A helical minibinder against a bacterial cold-shock domain

The target is a bacterial CSD (cold-shock domain) protein, or one domain of it, with this sequence: MSAREQGTVKWFNNSKGYGFIKRDSGDDIFVHYTSIKGSGFRSLEQGQRVEFSVAQGKKGLQAQDVVVLD

The starting binder, a three-helix minibinder, has this sequence: SEEELEKLMEILRSAISIMSQFVADDPKFKKKLNSIKRSVKRARKEGASEEALEKLIEALAALFDEYLEEEEEED

Backbone model:
């Protein structure tokens, strides 16, 4: 089981399908809409609390298995 | 509003920081990012409108979209 972190969505562009999460641990991290769990519209809003795993992608660190905690 | 301007500036700061890490190895995108960084610095000094800041955010988003599309082609 991958370690899970919590953070706050800093910004998300619904038309482009990506954004940034402010990690509670410090640095911001990239999130792509395909990494958001769920069905229907997979999007985030500024200020939402989220839980996610951190993965090393080809493009650097990115959030995976993002779930809104709300 | 003043609150909206502050939010837009923080988004720009955060986006630039993350994108700088992503494009560090690609001189083409690094050059384009540096151009946007200069525009953001100027906007901060001159007190840009919400519309001007939103256009800068769109420019960063478009640059990042272009970067992500190129990476997908290779993998």
């Amino acid at each position: 089981m991958s370690a899970r972190e919590q953070g706050t969505v800093k910004w998300f562009n619904n038309s482009k399908g990506y954004g940034f999460i402010k990690r509670d641990s410090g640095d911001d991290i990239f999130v792509h809409y395909t990494s958001i769990k769920g069905s229907g519209f997979r999007s985030l809003e500024q200020g939402q609390r989220v839980e996610f795993s951190v993965a090393q992608g080809k493009k650097g660190l990115q959030a995976q298995d993002v779930v809104v905690l709300d | 509003s003043e609150e909206e301007l502050e939010k837009l500036m923080e988004i720009l700061r955060s986006a630039i920081s993350i994108m700088s890490q992503f494009v560090a190895d690609d001189p083409k995108f690094k050059k384009k990012l540096n151009s946007i960084k200069r525009s953001v610095k100027r906007a901060r000094k001159e007190g840009a409108s919400e519309e001007a800041l939103e256009k800068l955010i769109e420019a960063l988003a478009a640059l990042f979209d272009e970067y992500l599309e190129e990476e997908e082609e290779e993998d």

The site lies across the target's β-strands, which present the aromatic residues Trp11, Tyr18, Phe20 and Phe30 together with Lys10, Asp28, Ile29, Leu61 and Gln62. Its loops contribute Lys16, Gln46, Lys58, Lys59 and Gly60. All structures and effects on binding described here are computed, not measured. Each candidate is made from, and compared with, the best design so far, called the parent. The first parent is the starting binder, which has no reliably predicted position on the target.

1. S14A/F22M/F64I has a neutral predicted effect. The swaps remove a hydroxyl from binder helix 1 and replace aromatic rings in helices 1 and 3 with nonaromatic, hydrophobic side chains. Neither parent nor candidate is placed with confidence, so there are no contacts to compare, and the parent stays.

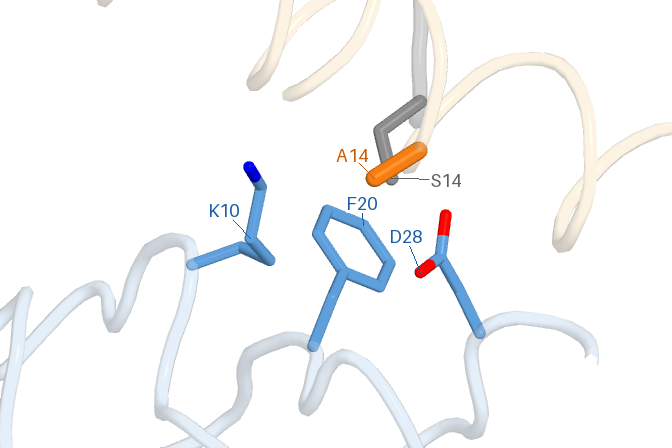
Binder swap S14A, with the old side chain in gray, the new one in orange, and target Lys10, Phe20 and Asp28 in blue. These views use one predicted model apiece and draw its polar contacts as dashes; a bond that most other predictions lack is treated as absent in the text.

2. For I11F/S14Y, the predicted effect is negative. Both swaps put bulky aromatic rings on helix 1, about a turn apart. The binder's placement remains uncertain, leaving the decline unexplained.

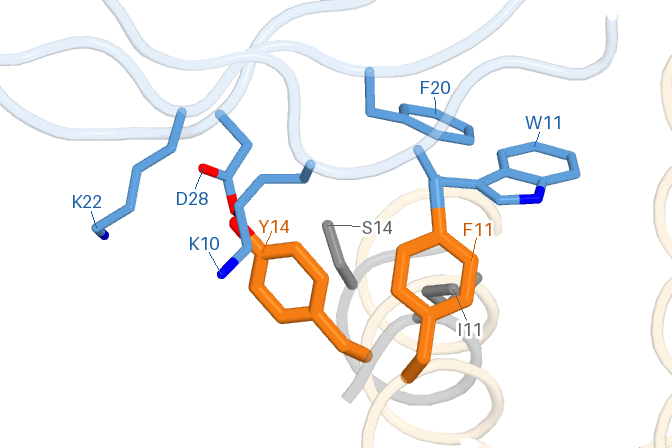
Binder swaps I11F/S14Y with target Lys10, Trp11, Phe20 and Asp28.

3. A15E/E71A has a negative predicted effect. It adds a carboxylate to helix 1 and removes one from helix 3. Without a trustworthy model of the complex, neither swap can be blamed.

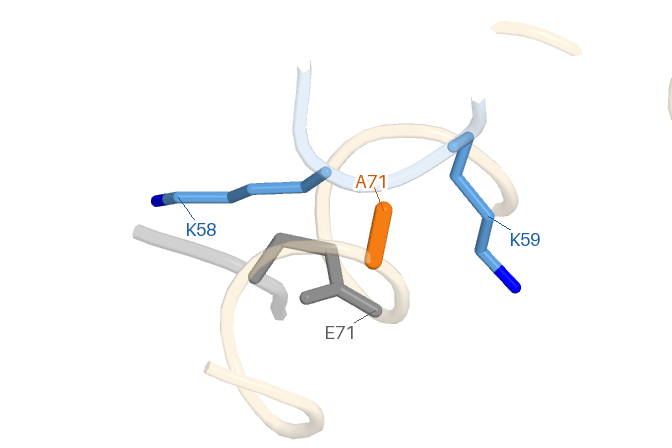
Binder swap E71A with target Lys58 and Lys59.

4. With F22L/L60F, the predicted effect is neutral. Helix 1 loses an aromatic ring and helix 3 gains one, while both positions stay hydrophobic. No definite binding arrangement emerges, and the swaps are dropped.

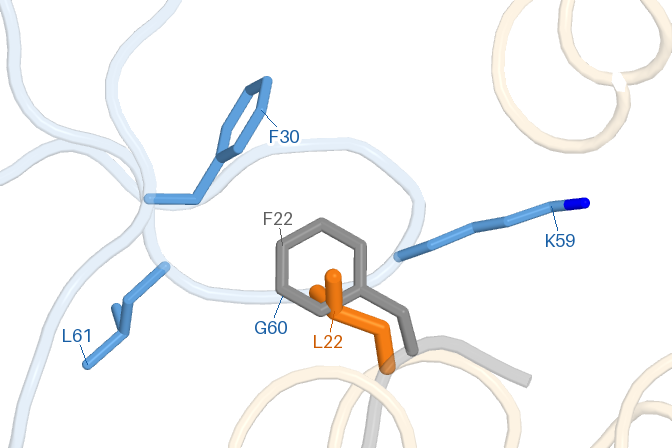
Binder swap F22L with target Phe30, Lys59, Gly60 and Leu61.

5. The predicted effect of I18L/L60N is negative. One swap moves a side-chain branch in helix 1, and the other exchanges a hydrocarbon for a polar amide in helix 3. There are again no dependable contacts to interpret, and the starting binder remains the parent.

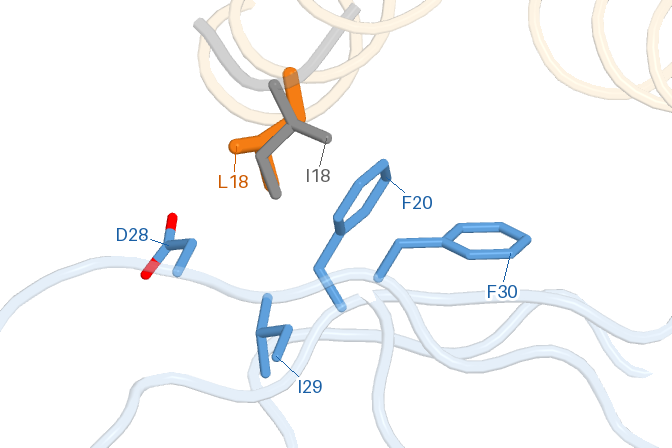
Binder swap I18L with target Phe20, Asp28, Ile29 and Phe30.

6. A61L has a large positive predicted effect. The binder now takes a well-defined position, with its new Leu61 in helix 3 resting against target Trp11, Lys16 and Tyr18. Leucine reaches farther than alanine's methyl group and can cover both aromatic rings and the hydrocarbon stem of a lysine, which probably gives the helix an anchor. As the only swap, it takes the credit, and this candidate becomes the parent.

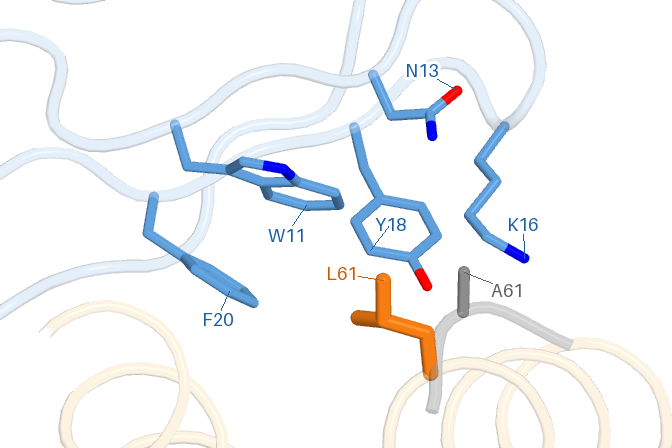
Binder swap A61L with target Trp11, Lys16, Tyr18 and Phe20.

7. For S14A/F22M/E71V, the predicted effect is negative. In the parent, binder Ser14 hydrogen-bonds to target Lys10 and Asp28 and lies against Phe20 and Asp28, whereas Ala14 only touches Lys10. Binder Phe22 meets target Phe30, Lys59 and Gly60, of which Met22 keeps just Lys59. Binder Val71 touches Lys59 as the glutamate does. The lost hydrogen bonds or the lost ring contact could be responsible, but this candidate does not separate them.

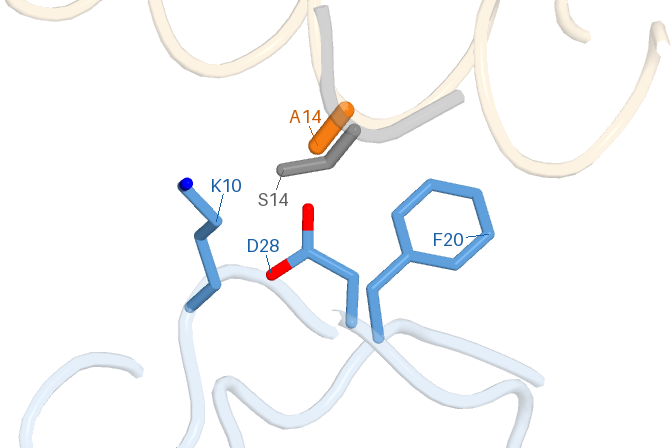
Binder swap S14A with target Lys10, Phe20 and Asp28.

8. S14A/F22W gives a positive predicted effect. Binder Trp22 keeps the phenylalanine's contacts with target Phe30, Lys59 and Gly60 and adds a hydrogen bond to the backbone of target Leu61, its indole NH supplying a donor that phenylalanine lacks. Binder Ala14 gives up the serine's hydrogen bonds but stays against target Phe20 and Asp28. Elsewhere, binder Leu61 gains target Phe20, while binder Phe64 and Asp65 lose touch with target Tyr18 and Lys16, respectively. Since S14A also appears in candidate 7, the tryptophan is a plausible source of the gain, though it is not tested alone. Both swaps are carried forward.

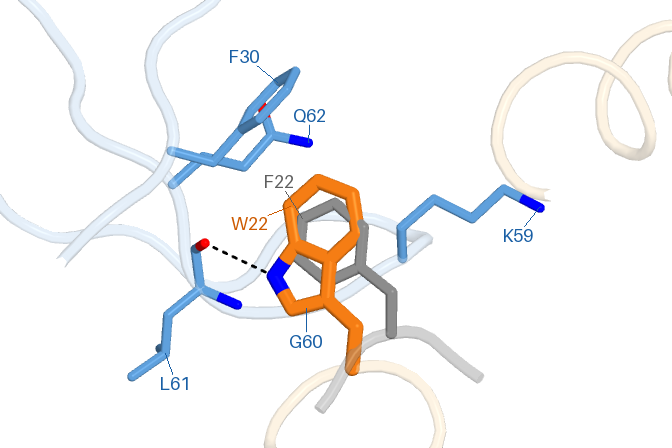
Binder swap F22W with target Phe30, Lys59, Gly60 and Leu61.

9. A14V/L61F has a negative predicted effect. Binder Val14 adds target Lys10 to the alanine's contacts. Binder Phe61 retains target Trp11 and Lys16 and makes a backbone hydrogen bond to Tyr18, but loses the leucine's contact with Phe20. A rigid ring may fit among these aromatics less well than leucine does, although the valine could also contribute.

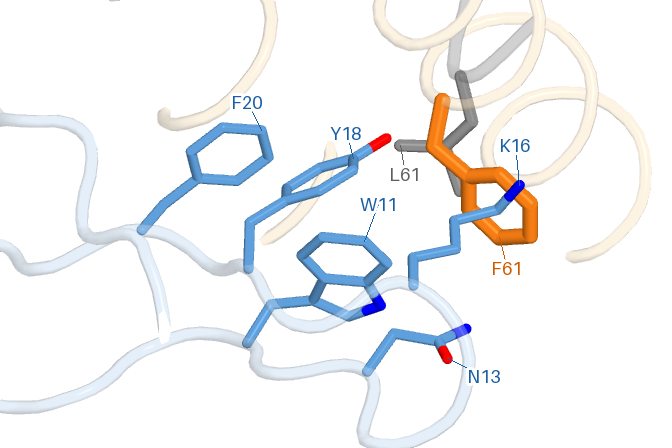
Binder swap L61F with target Trp11, Lys16, Tyr18 and Phe20.

10. With L61Q alone, the predicted effect is negative. Like phenylalanine, binder Gln61 keeps target Trp11 and Lys16, gains a backbone hydrogen bond to Tyr18 and loses Phe20. Binder Asp65 also regains target Lys16. The new contacts evidently do not compensate, suggesting that this patch prefers leucine's nonpolar, branched tip to an amide of similar size.

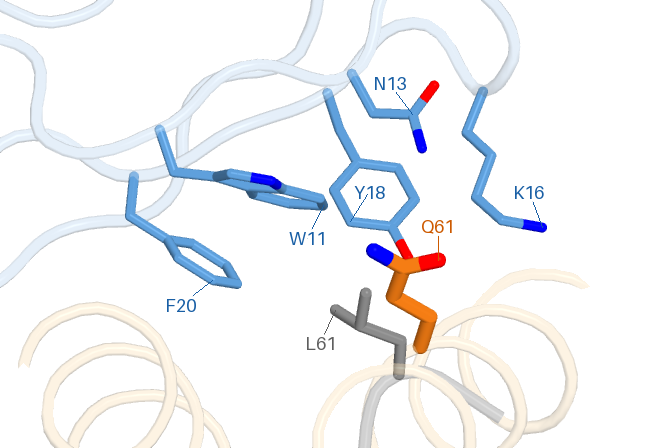
Binder swap L61Q with target Trp11, Lys16, Tyr18 and Phe20.

11. The predicted effect of K7M/A15I/I18L is strongly negative. In the parent's helix 1, Lys7 grazes target Gln46, Ala15 sits on target Phe20, and Ile18 spans target Phe20, Asp28, Ile29 and Phe30. The candidate can no longer be placed reliably. Isoleucine may be too bulky where alanine already reaches the target, but the other swaps cannot be excluded.

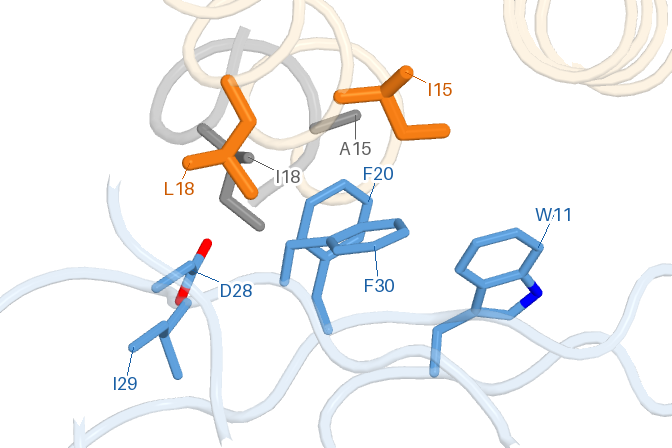
Binder swaps A15I/I18L with target Trp11, Phe20, Asp28 and Phe30.

12. I11V is neutral in its predicted effect. Valine at this helix 1 position rests on target Trp11 just as isoleucine does, so the extra carbon appears dispensable. The parent keeps Ile11.

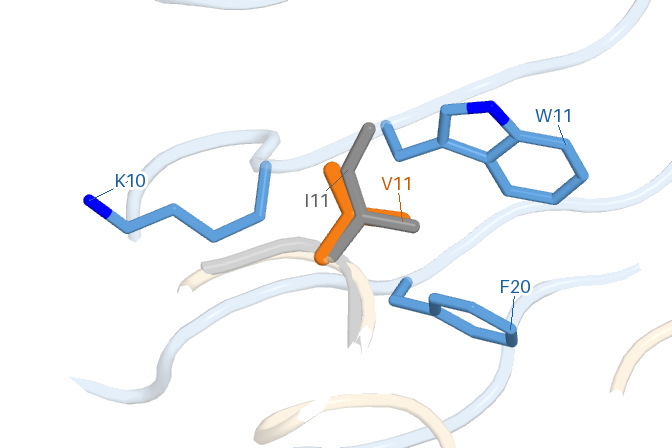
Binder swap I11V with target Lys10, Trp11 and Phe20.

13. For I18V, the predicted effect is neutral. The shorter side chain still meets target Phe20, Asp28 and Ile29 but no longer reaches Phe30, and binder Ala14 loses contact with target Asp28. These losses seem to cost little. The swap is not adopted here.

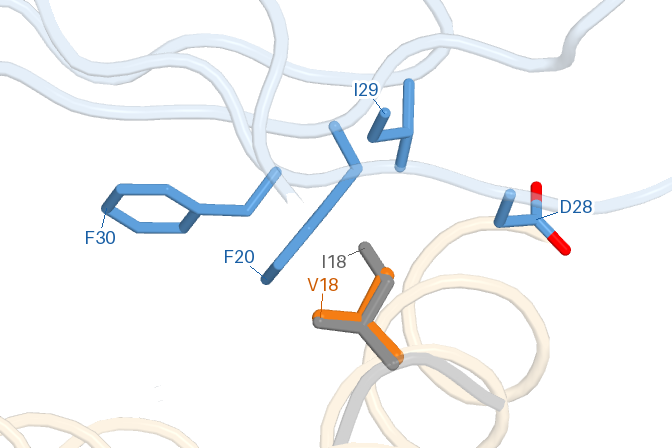
Binder swap I18V with target Phe20, Asp28, Ile29 and Phe30.

14. R13Q/S17Y/W22H has a large negative predicted effect. The parent's Arg13 only brushes target Asp28, its Ser17 lies against that residue, and its Trp22 engages target Phe30 and the stretch from Lys59 to Leu61. After the swaps, no convincing complex is found. Histidine offers less nonpolar surface than tryptophan, and tyrosine may crowd the space that serine occupies. Either could unseat helix 1.

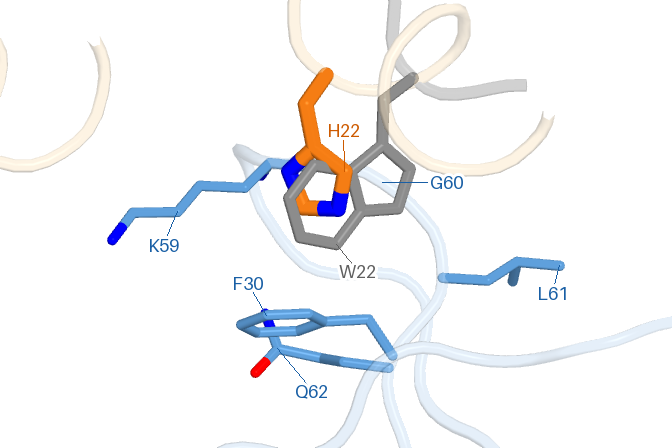
Binder swap W22H with target Phe30, Lys59, Gly60 and Leu61.

15. With I18V/R44I/F64L, the predicted effect is positive. Binder Val18 again keeps target Phe20, Asp28 and Ile29 while losing Phe30. In helix 3, Leu64 lies against target Tyr18 and Phe20, where Phe64 meets Phe20 and Phe30. Binder position 44, in helix 2, has no consistent target contact before or after. Because I18V alone is neutral, the gain probably involves the other swaps. Repacking at position 64 is the more direct explanation, though Ile44 might act through the binder's own fold. All three swaps pass to the new parent.

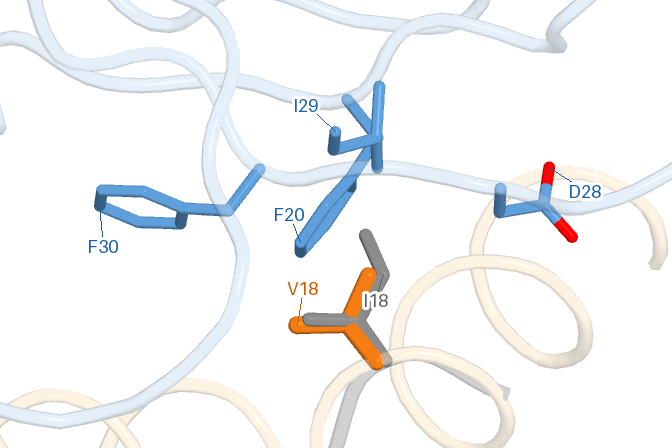
Binder swap I18V with target Phe20, Asp28, Ile29 and Phe30.

16. A15W/V18M/Q21W produces a strongly negative predicted effect. Each swap enlarges a helix 1 residue that faces the target: Ala15 against target Phe20, Val18 against target Phe20, Asp28 and Ile29, and Gln21 at the edge of target Leu61. The binder loses its defined position. As in candidate 11, crowding is a reasonable inference, though both candidates alter position 18 as well as 15.

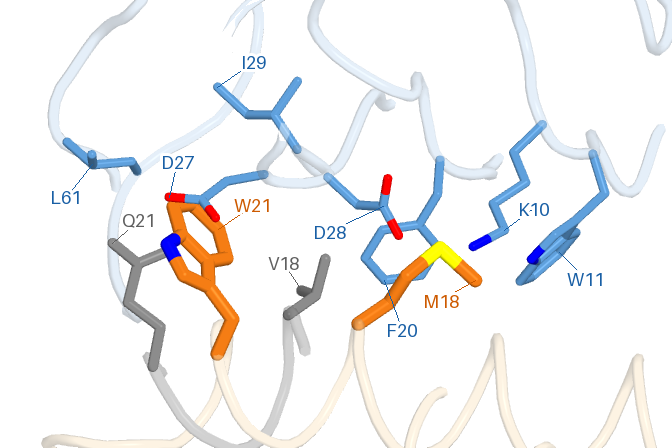
Binder swaps V18M/Q21W with target Phe20, Asp28, Ile29 and Leu61.

17. The predicted effect of K7R/L68M/E72D is positive. Binder Arg7 settles against target Gln46, which the lysine hardly reaches. Binder Met68 keeps the leucine's contacts with target Tyr18 and Phe30, while shortening Glu72 to aspartate removes a contact with target Lys58. Arginine's broad guanidinium group may cover the glutamine better, and flexible methionine may adapt better to the rings, but no swap is isolated. This candidate becomes the parent.

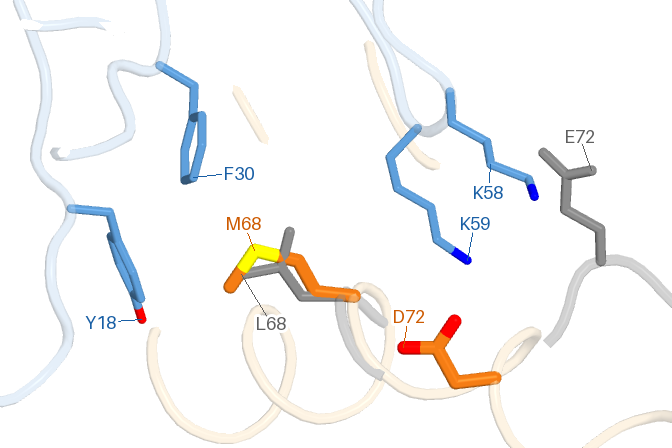
Binder swaps L68M/E72D with target Tyr18, Phe30, Lys58 and Lys59.

18. M68K/E71V has a negative predicted effect. Binder Lys68 keeps target Phe30 but trades Tyr18 for Lys59. Binder Val71 lies against target Lys58 and Lys59, where the glutamate only skims Lys58, and binder Tyr67 loses its backbone hydrogen bond to target Lys59. Adding a positive charge and removing a negative one beside these lysines is probably unfavorable, as is withdrawing nonpolar cover from target Tyr18.

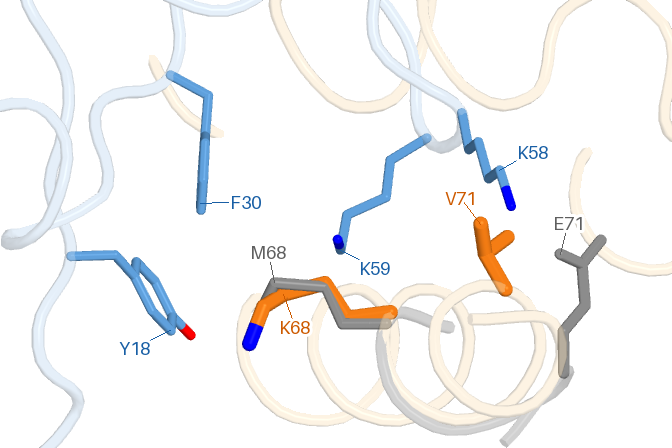
Binder swaps M68K/E71V with target Tyr18, Phe30, Lys58 and Lys59.

19. For W22E, the predicted effect is strongly negative. The swap removes the indole that lies against target Phe30, Lys59 and Gly60 and hydrogen-bonds to the backbone of target Leu61, and the binder's placement becomes uncertain. Glutamate offers neither a broad nonpolar face nor a side-chain donor, and any attraction to the nearby lysines apparently cannot replace them.

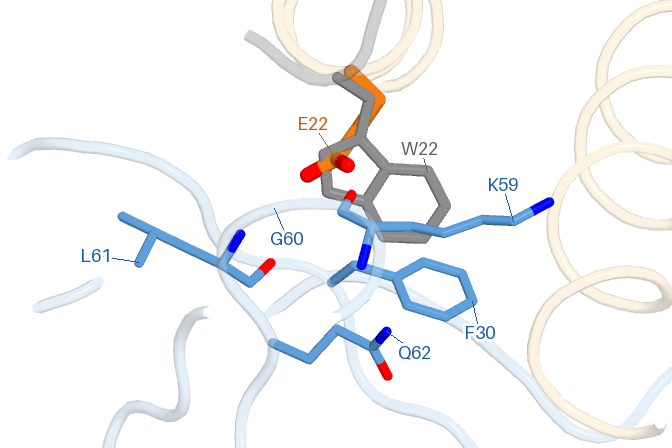
Binder swap W22E with target Phe30, Lys59, Gly60 and Leu61.

The best design overall is candidate 17, which carries K7R/S14A/I18V/F22W/R44I/A61L/F64L/L68M/E72D relative to the start. Its interface is modelled with confidence, and its predicted binding is far better than the starting binder's. Its sequence is: SEEELERLMEILRAAISVMSQWVADDPKFKKKLNSIKRSVKRAIKEGASEEALEKLIEALLALLDEYMEEEDEED

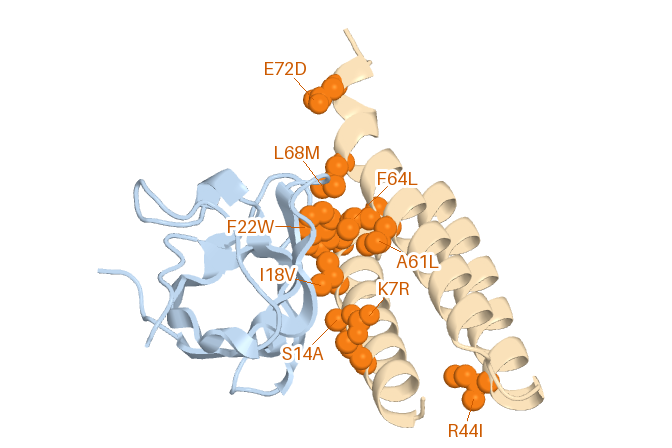
The whole final complex, with the target in pale blue, the binder in pale orange and side chains that differ from the start as orange spheres.

The predictions favor a binder that covers the target's Trp11, Tyr18, Phe20 and Phe30 with well-fitted nonpolar side chains from helices 1 and 3. The clearest evidence concerns binder positions 61 and 22. Position 61 favors leucine, which reaches target Trp11, Lys16, Tyr18 and Phe20; alanine and glutamine fare worse, as does a candidate carrying phenylalanine. Position 22 favors tryptophan, which combines packing against target Phe30, Lys59 and Gly60 with a hydrogen bond to the target backbone.

Around these anchors, the evidence comes mostly from combined swaps and is less certain. Helix 1 does well with small residues at positions 14, 15 and 17, and accepts isoleucine or valine at 11 and 18. In helix 3, Leu64 and Met68 extend the cover over the target's rings. Polar contacts complete the final model: binder Arg7 meets target Gln46, binder Gln21 hydrogen-bonds to the backbone of target Leu61, binder Tyr67 makes a backbone hydrogen bond to target Lys59, and binder Asp65 forms a salt bridge with target Lys16 and a hydrogen bond with target Tyr18. The predictions disfavor extra bulk along the close-fitting face of helix 1, polar or charged replacements for either anchor, and added positive charge beside target Lys58 and Lys59.